A leucine next to a cysteine in a surface loop is the landmark of this site on the 2Fe-2S ferredoxin-type domain-containing protein of Mycobacterium avium complex. Nothing here is measured at the bench: all structures and effects on binding are computed.

Target: MRVEPSGIELDAKEGETVMAAALRLGYRWPTLCGGEAACAVCRMEVVSGEVQLGPKDDDEQETLDGATGRPRGEQVRLACQARVYGDVVVTKKGVKPAAN

Starting minibinder: SIEREIKRITHIAILLAKEIKRRLREKGGSKKDEEMIKFLNKQLDKLIESVEDEDYERALEIIEEIIERIIKFL

Computed backbone of the complex, before any changes:
Amino acid sequence: MRVEPSGIELDAKEGETVMAAALRLGYRWPTLCGGEAACAVCRMEVVSGEVQLGPKDDDEQETLDGATGRPRGEQVRLACQARVYGDVVVTKKGVKPAAN
Amino acid sequence: SIEREIKRITHIAILLAKEIKRRLREKGGSKKDEEMIKFLNKQLDKLIESVEDEDYERALEIIEEIIERIIKFL
């Protein structure tokens, strides 16, 4: 999968979340809740390959609706909840190599 | 660290704003309530962007605006 605008490519394992793949591969993904779907800071916009992501459940949708001001109808997912099964392109600002 | 504490405060502010929006939506939409929801929506998006940018000084400014507006709303 690919993250824009950075151009970072993540070779995610089947069924791995976007954020878990990023962390495993030595990147950091913006988050405050550490993947508990309680905040929306890890939110990302899906550019292509949405069908390759696992389904959005009610908890993910509730957090997106409550913790953001973005209009309904955008292809927005929580990177900590969205599981990857194939090729996906997403937009997320602030994804970068972990500091060392 | 100071960064870690700012992140905790930012997370709390997001949860507070989310709960206020939830309660205002349940109450039914007076014009005052709708204006408060619009304000919180705008501030939540700015707050998330400030964390993405690692601009924690800006995050604190946004949190102050949220708190001040909530106090005036009560």

The binder's first helix lies against the target's Leu32, Cys33 and Gly66, while its second helix and the following loop reach the target's Val41, Arg43 and Lys92. Each mutant edits the best design so far and is compared with it.

## Mutant 1

Q: Would K7Q and K42E hurt how this binder sticks to the target?

A: No, they are predicted to help, and both are carried forward. In the first helix, Gln7 rests on the target's Leu32 as lysine did, while position 42 in the second has no lasting contact either way. The binder's Ile14 and Ile48 gain packing on the target's Ala67 and Thr68, respectively, though the cause is unclear.

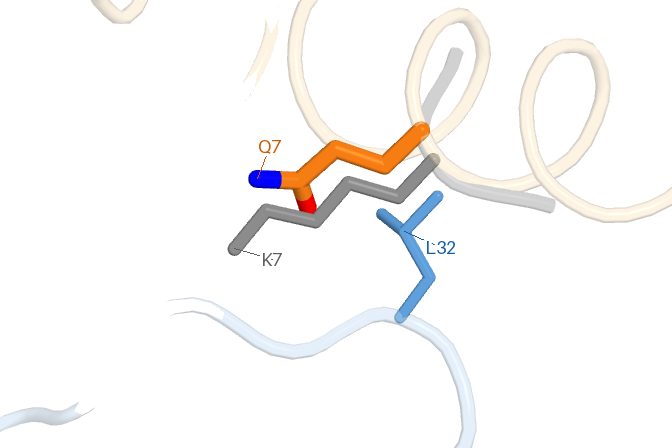
K7Q beside the target's Leu32, with the old side chain gray, the new one orange and target residues blue. Each close-up shows one of several predicted models, with close polar atoms joined by dashes; some don't hold up in repeat predictions, and the text doesn't count them.

## Mutant 2

Q: Could H11M and I14V cost the binder some of its grip?

A: Yes, the predicted grip loosens. In the first helix, Met11 keeps histidine's contacts with the target's Leu32 and Cys33 and adds Ala38 and Cys39. But Val14 only grazes the target's Cys39 and Ala67, where isoleucine packed, which may outweigh that gain.

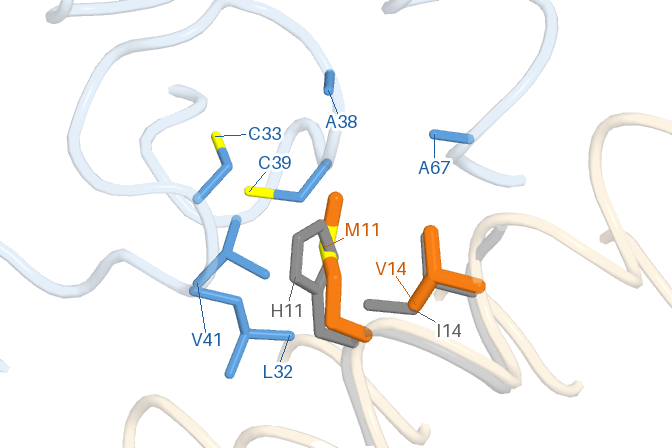
H11M and I14V near the target's Leu32, Cys33, Cys39 and Ala67.

## Mutant 3

Q: Do H11L, K18M and N41S do anything to binding at all?

A: Yes, they strengthen predicted binding, and all are kept. Leu11 takes over histidine's packing on the target's Leu32 and Cys33. Met18 covers the target's Thr63, Gly66 and Ala67, where lysine met only Gly66. Ser41 merely brushes the target's Gly69, on which asparagine packed. Nonpolar side chains at 11 and 18 plausibly suit this uncharged surface, though no edit is isolated.

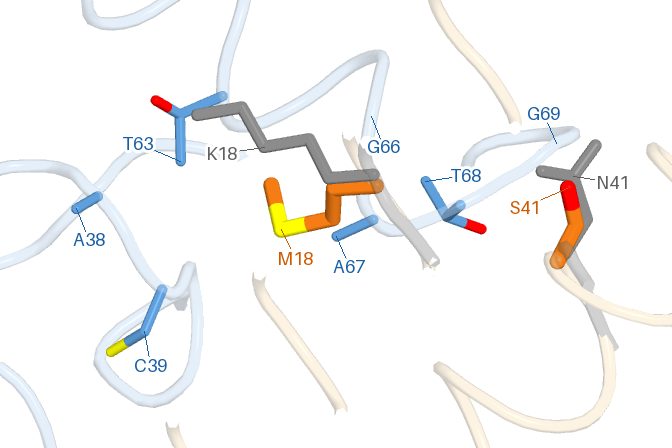
K18M and N41S near the target's Thr63, Gly66, Ala67 and Gly69.

## Mutant 4

Q: If we make L15F, L44K and E52K, do we lose affinity?

A: Yes, predicted affinity falls sharply, and no reliable bound structure emerges. Previously Leu15 packed on the target's Ala38, Leu44 on its Ala67, and Glu52 formed a salt bridge with its Lys92. Added bulk, charge against a nonpolar patch and a reversed charge are all possible causes.

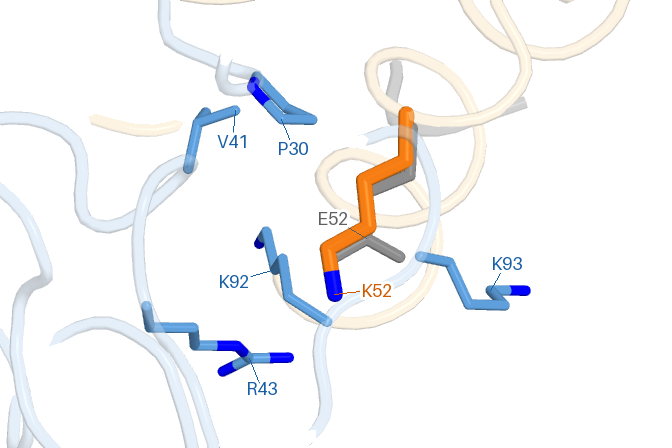
E52K laid onto the earlier design's pose, near the target's Lys92 and Lys93.

## Mutant 5

Q: Would I14V and E52D hurt how the binder sticks?

A: Yes, they are predicted to hurt badly. Val14 still packs on the target's Cys39, but the binder's Leu11 loses the target's Cys33. Asp52 keeps the salt bridge to the target's Lys92 without glutamate's packing on it. Shorter side chains may loosen the fit, though these small shifts hardly explain so large a drop.

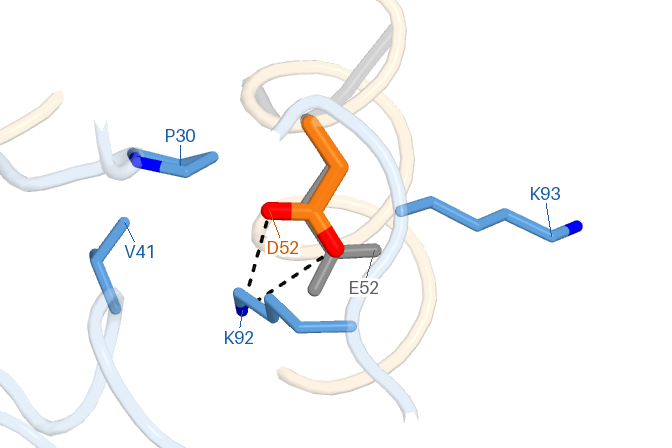
E52D near the target's Pro30, Lys92 and Lys93.

## Mutant 6

Q: Could L15E, K21S and D45N cost the binder some grip?

A: Yes, the modelled grip loosens greatly. Glu15 scarcely reaches the target's Ala38, and Ser21 loses lysine's hydrogen bond to the target's Gly66 backbone. In the second helix, Asn45 trades aspartate's salt bridge with the target's Arg43 for a hydrogen bond, probably a weaker link.

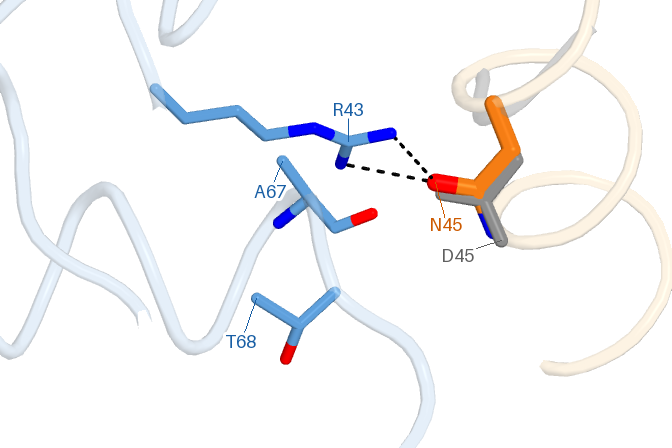
D45N near the target's Arg43 and Thr68.

## Mutant 7

Q: Do I2M, K32R and L44I do anything to binding?

A: Yes, computed binding strengthens, and all are carried forward. Binder positions 2 and 32 stay clear of the target, and Ile44 packs on the target's Ala67 as leucine did. The binder's Asp53 even loses its salt bridge to the target's Lys93, so the contacts leave the gain unexplained.

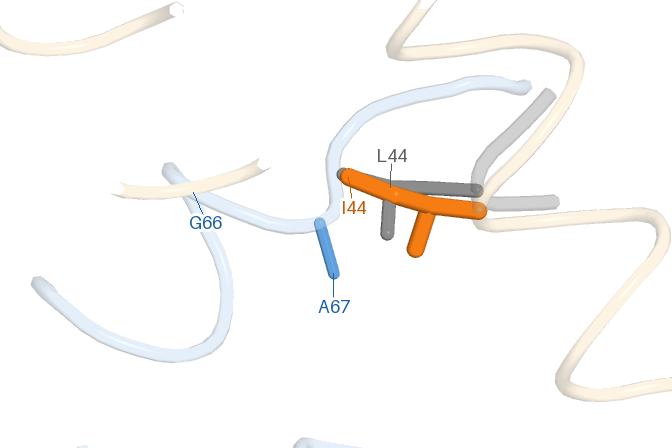
L44I beside the target's Gly66 and Ala67.

## Mutant 8

Q: If we make L15G and I48M, do we lose affinity?

A: Yes, expected affinity drops steeply. Gly15 gives up leucine's contact with the target's Ala38, and glycine tends to destabilize helices. Met48 keeps isoleucine's packing on the target's Ala40, Val41 and Arg43 and adds Ala67, but the binder's Ile14 slips off the target's Cys39.

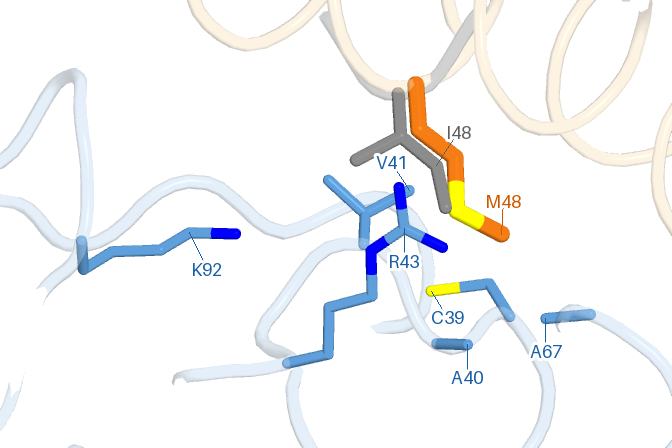
I48M among the target's Ala40, Val41, Arg43 and Ala67.

## Mutant 9

Q: Would L11P, I44V and D45E hurt how the binder sticks?

A: Yes, severe harm is predicted, and the binder cannot be placed with confidence. Leu11 had covered the target's Leu32, Cys33 and Cys39, Ile44 its Ala67, and Asp45 had paired with its Arg43. Proline inside the first helix is a natural suspect, since it breaks backbone hydrogen bonding.

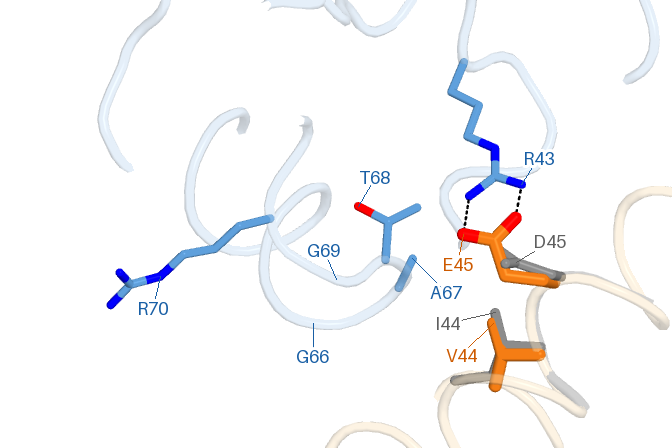
D45E and I44V near the target's Arg43 and Ala67.

## Mutant 10

Q: Could I14V, L15N and K21R cost the binder some grip?

A: Yes, the predicted grip is much looser. Val14 and Asn15 only skim the target's Cys39 and Ala38, where isoleucine and leucine packed. Arg21 still bonds to the target's backbone, at Asp65 and Thr68 instead of Gly66 and Thr68, so lost nonpolar packing seems the likelier cause.

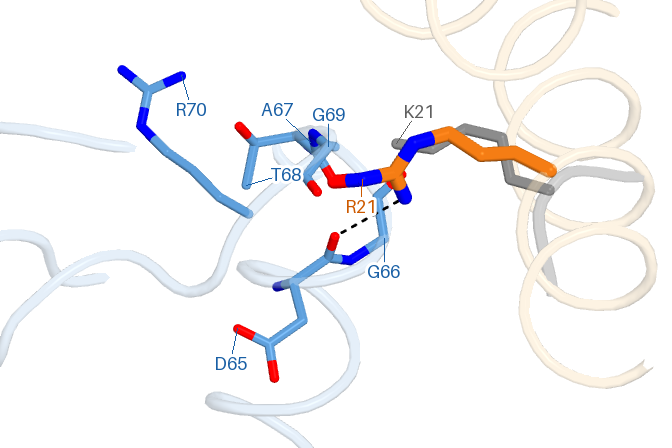
K21R near the target's Asp65, Gly66 and Thr68.

## Mutant 11

Q: Do L11I, E52K and E54K do anything to binding?

A: Yes, they greatly weaken modelled binding, leaving no trustworthy complex. Ile11 reshapes the side chain that covered the target's Leu32. Glu52 had paired with the target's Lys92, and the loop residue Glu54 with its Arg28 and Lys96, so lysines here probably turn attraction into repulsion.

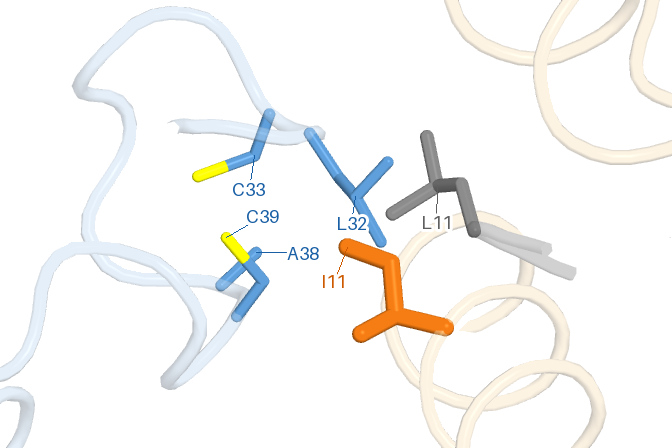
L11I near the target's Leu32, Cys33 and Cys39.

## Mutant 12

Q: If we make T10V, D45E and E52F, do we lose affinity?

A: Yes, computed affinity falls a long way. Val10 keeps threonine's contact with the target's Leu32, and Glu45 keeps the salt bridge to its Arg43. Phe52 picks up the target's Val41, which the binder's Val51 loses, but cannot form a salt bridge with the target's Lys92. Packing may be a poor substitute for that charge pair.

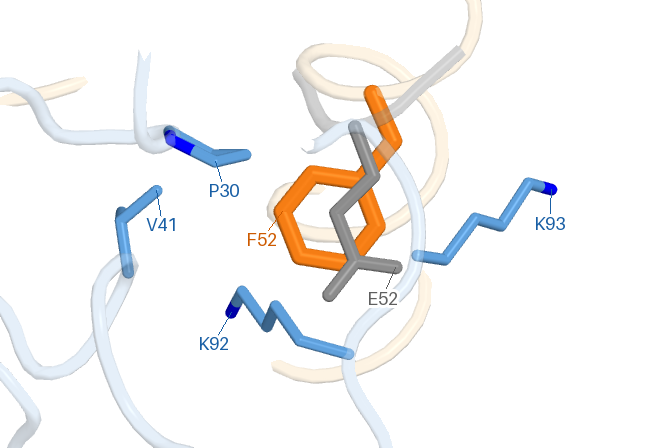
E52F near the target's Pro30, Val41, Lys92 and Lys93.

## Mutant 13

Q: Would L11H, M18K and S41N hurt how the binder sticks?

A: Yes, they are predicted to hurt a great deal. His11 loses the target's Cys39, Lys18 trades packing on its Thr63 for a bond to its Ala38 backbone, and Asn41 loses serine's bond to its Thr68 backbone. This reverses mutant 3 and confirms the modelled value of those edits as a set.

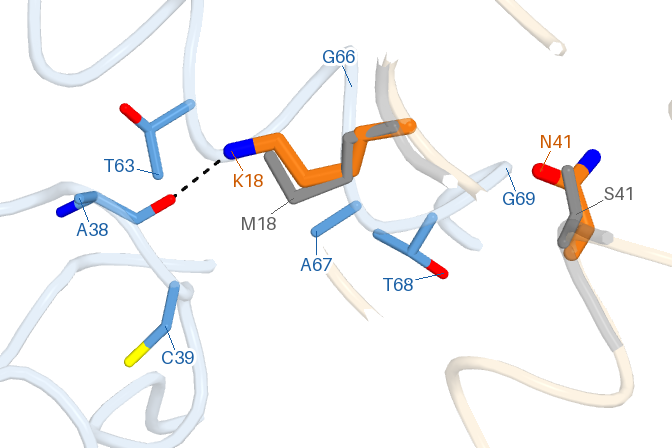
M18K and S41N near the target's Ala38, Thr63, Gly66 and Thr68.

## Mutant 14

Q: Could M18Q, K21N and I48R cost the binder some grip?

A: Yes, much of the expected grip goes. Gln18 swaps packing on the target's Thr63 and Gly66 for a bond to its Ala38 backbone, and Asn21 loses lysine's backbone bonds. Arg48 still packs on the target's Ala40 and Val41 but brings a positive charge close to its Arg43, which is likely unfavorable.

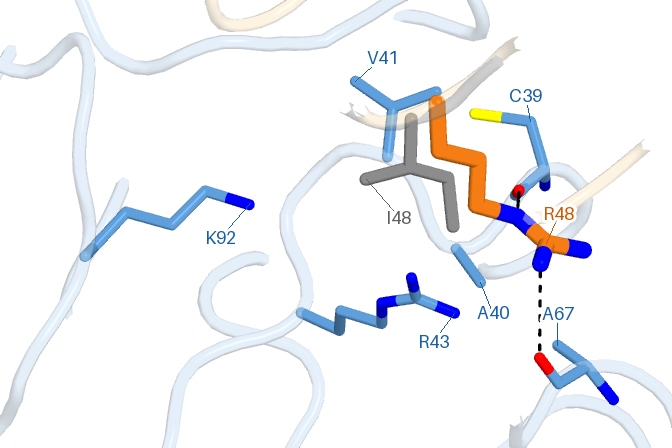
I48R near the target's Ala40, Val41 and Arg43.

## Mutant 15

Q: Do D45T, I48V and D53E do anything to binding?

A: Yes, predicted binding is far weaker. Thr45 offers the target's Arg43 a hydrogen bond in place of a salt bridge, and Val48 keeps the target's Val41 but loses Ala40 and Arg43. Position 53 has no stable contact either way, so the weakened hold around Arg43 probably matters most.

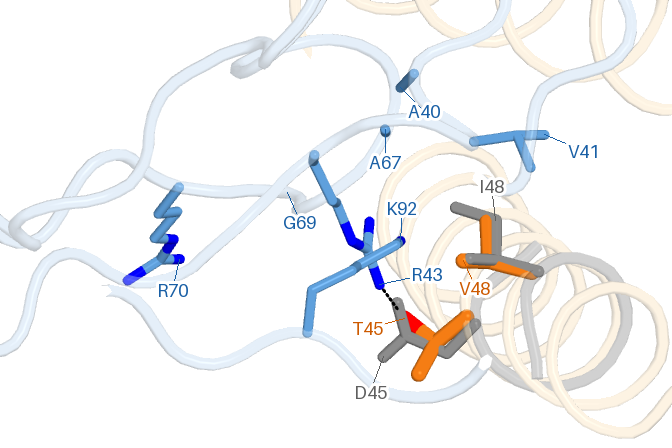
I48V and D45T near the target's Ala40, Val41 and Arg43.

## Mutant 16

Q: If we make K21V and E52D, do we lose affinity?

A: Yes, modelled affinity falls. Val21 cannot replace lysine's bonds to the target's Gly66 and Thr68 backbone, and the binder's Ile48 loses the target's Arg43. Asp52 retains glutamate's contacts this time, salt bridge included, which may be why the loss stays moderate.

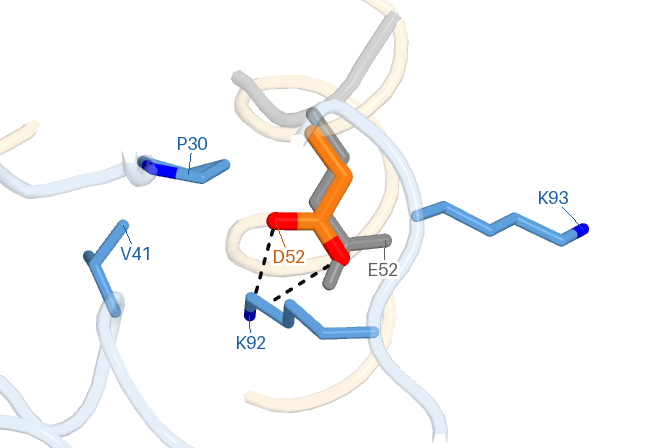
E52D beside the target's Pro30, Lys92 and Lys93.

## Mutant 17

Q: Would Q7L, S41L and I48W hurt how the binder sticks?

A: Yes, a large loss is predicted, with no dependable binding position. Gln7 had rested on the target's Leu32, and Ser41 had bonded to its Thr68 backbone, which a leucine side chain cannot do. Tryptophan may also be too large for Ile48's place against the target's Ala40, Val41 and Arg43.

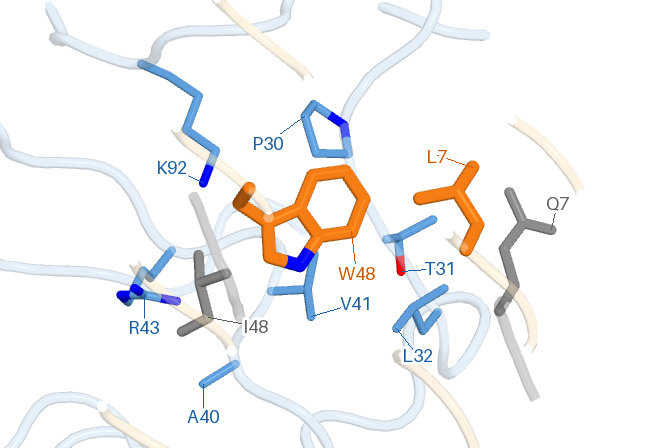
I48W and Q7L near the target's Leu32, Ala40, Val41 and Arg43.

## Mutant 18

Q: Could M18Y, R22E and R25M cost the binder some grip?

A: Yes, the computed grip slackens severely. In the first helix, Tyr18 leaves the target's Thr63 while gaining Cys39 and Ala67. Arg22 and Arg25 had lightly touched the target's Glu62 and Asp65. Now Met25 makes no lasting contact, and Glu22 sits near Glu62, where like charges probably repel.

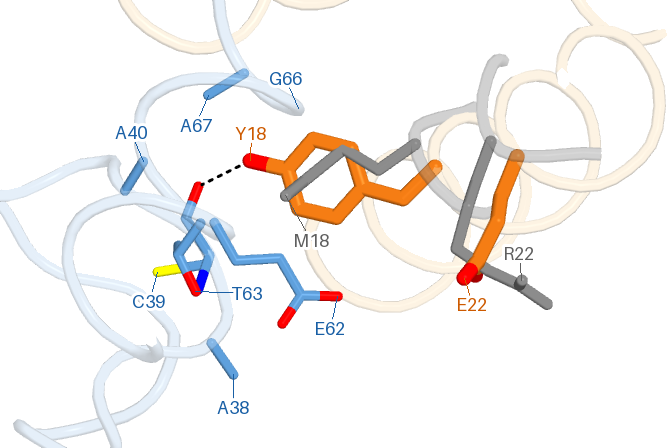
M18Y and R22E near the target's Cys39, Glu62, Thr63 and Gly66.

## Mutant 19

Q: Do Q7Y, S41L and D45E do anything to binding?

A: Yes, they weaken expected binding drastically. Tyr7 still packs on the target's Leu32, and Glu45 still pairs with its Arg43. Leu41 replaces serine's bond to the target's Thr68 backbone with packing on Thr68 and Gly69. That lost bond may contribute, but the contacts do not account for the size of the drop.

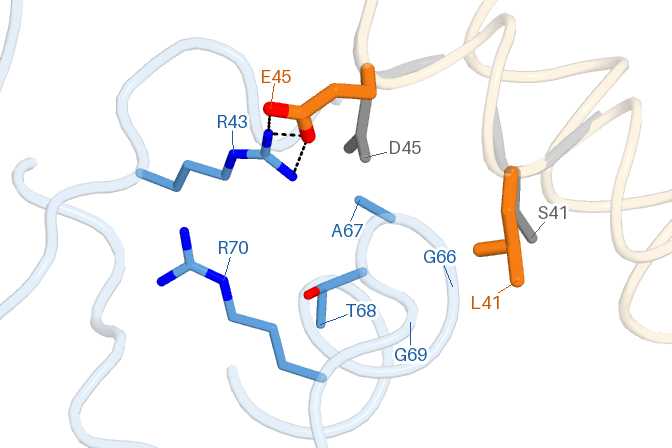
S41L and D45E near the target's Arg43, Thr68 and Gly69.

## The resulting design

Mutant 7 is the best overall, combining its edits with those of mutants 1 and 3. It is predicted to bind far better than the start, with a confidently modelled interface.

Final binder: SMEREIQRITLIAILLAMEIKRRLREKGGSKRDEEMIKFLSEQIDKLIESVEDEDYERALEIIEEIIERIIKFL

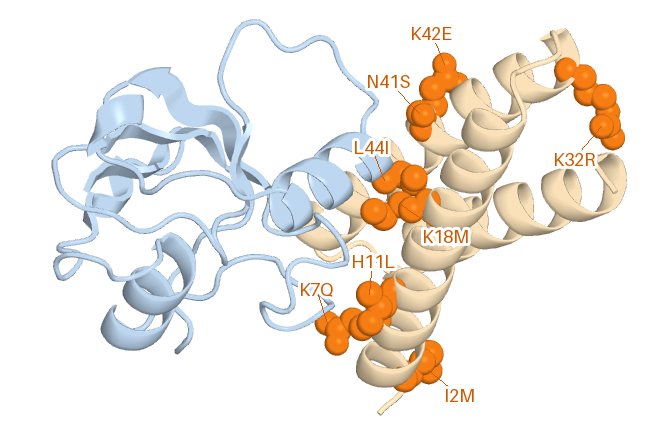
The final complex, with the target pale blue, the binder pale orange and side chains that differ from the start as orange spheres.

## What this target wants

Because edits came in groups, single-position preferences are inferences. On the binder's first helix, the predictions favor nonpolar Leu11, Ile14 and Leu15 over the target's Leu32, Cys33, Ala38 and Cys39, with Gln7 and Thr10 also resting on Leu32. They favor Met18 against the target's Thr63 and Gly66, and Lys21 reaching the backbone nearby.

On the second helix, they favor a small hydrogen-bonding Ser41 by the target's Thr68, Ile44 on its Ala67, and Ile48 and Val51 around its Val41. Acidic side chains meet the target's positive charges: Asp45 for Arg43, Glu52 for Lys92, and the loop's Glu54 for Arg28 and Lys96.

The predictions argue against removing or reversing those charges, placing arginine at 48 or an acid at 22, shrinking 14, 15, 21 or 48, adding bulk at 41 or 48, and putting proline or glycine in the first helix's binding face.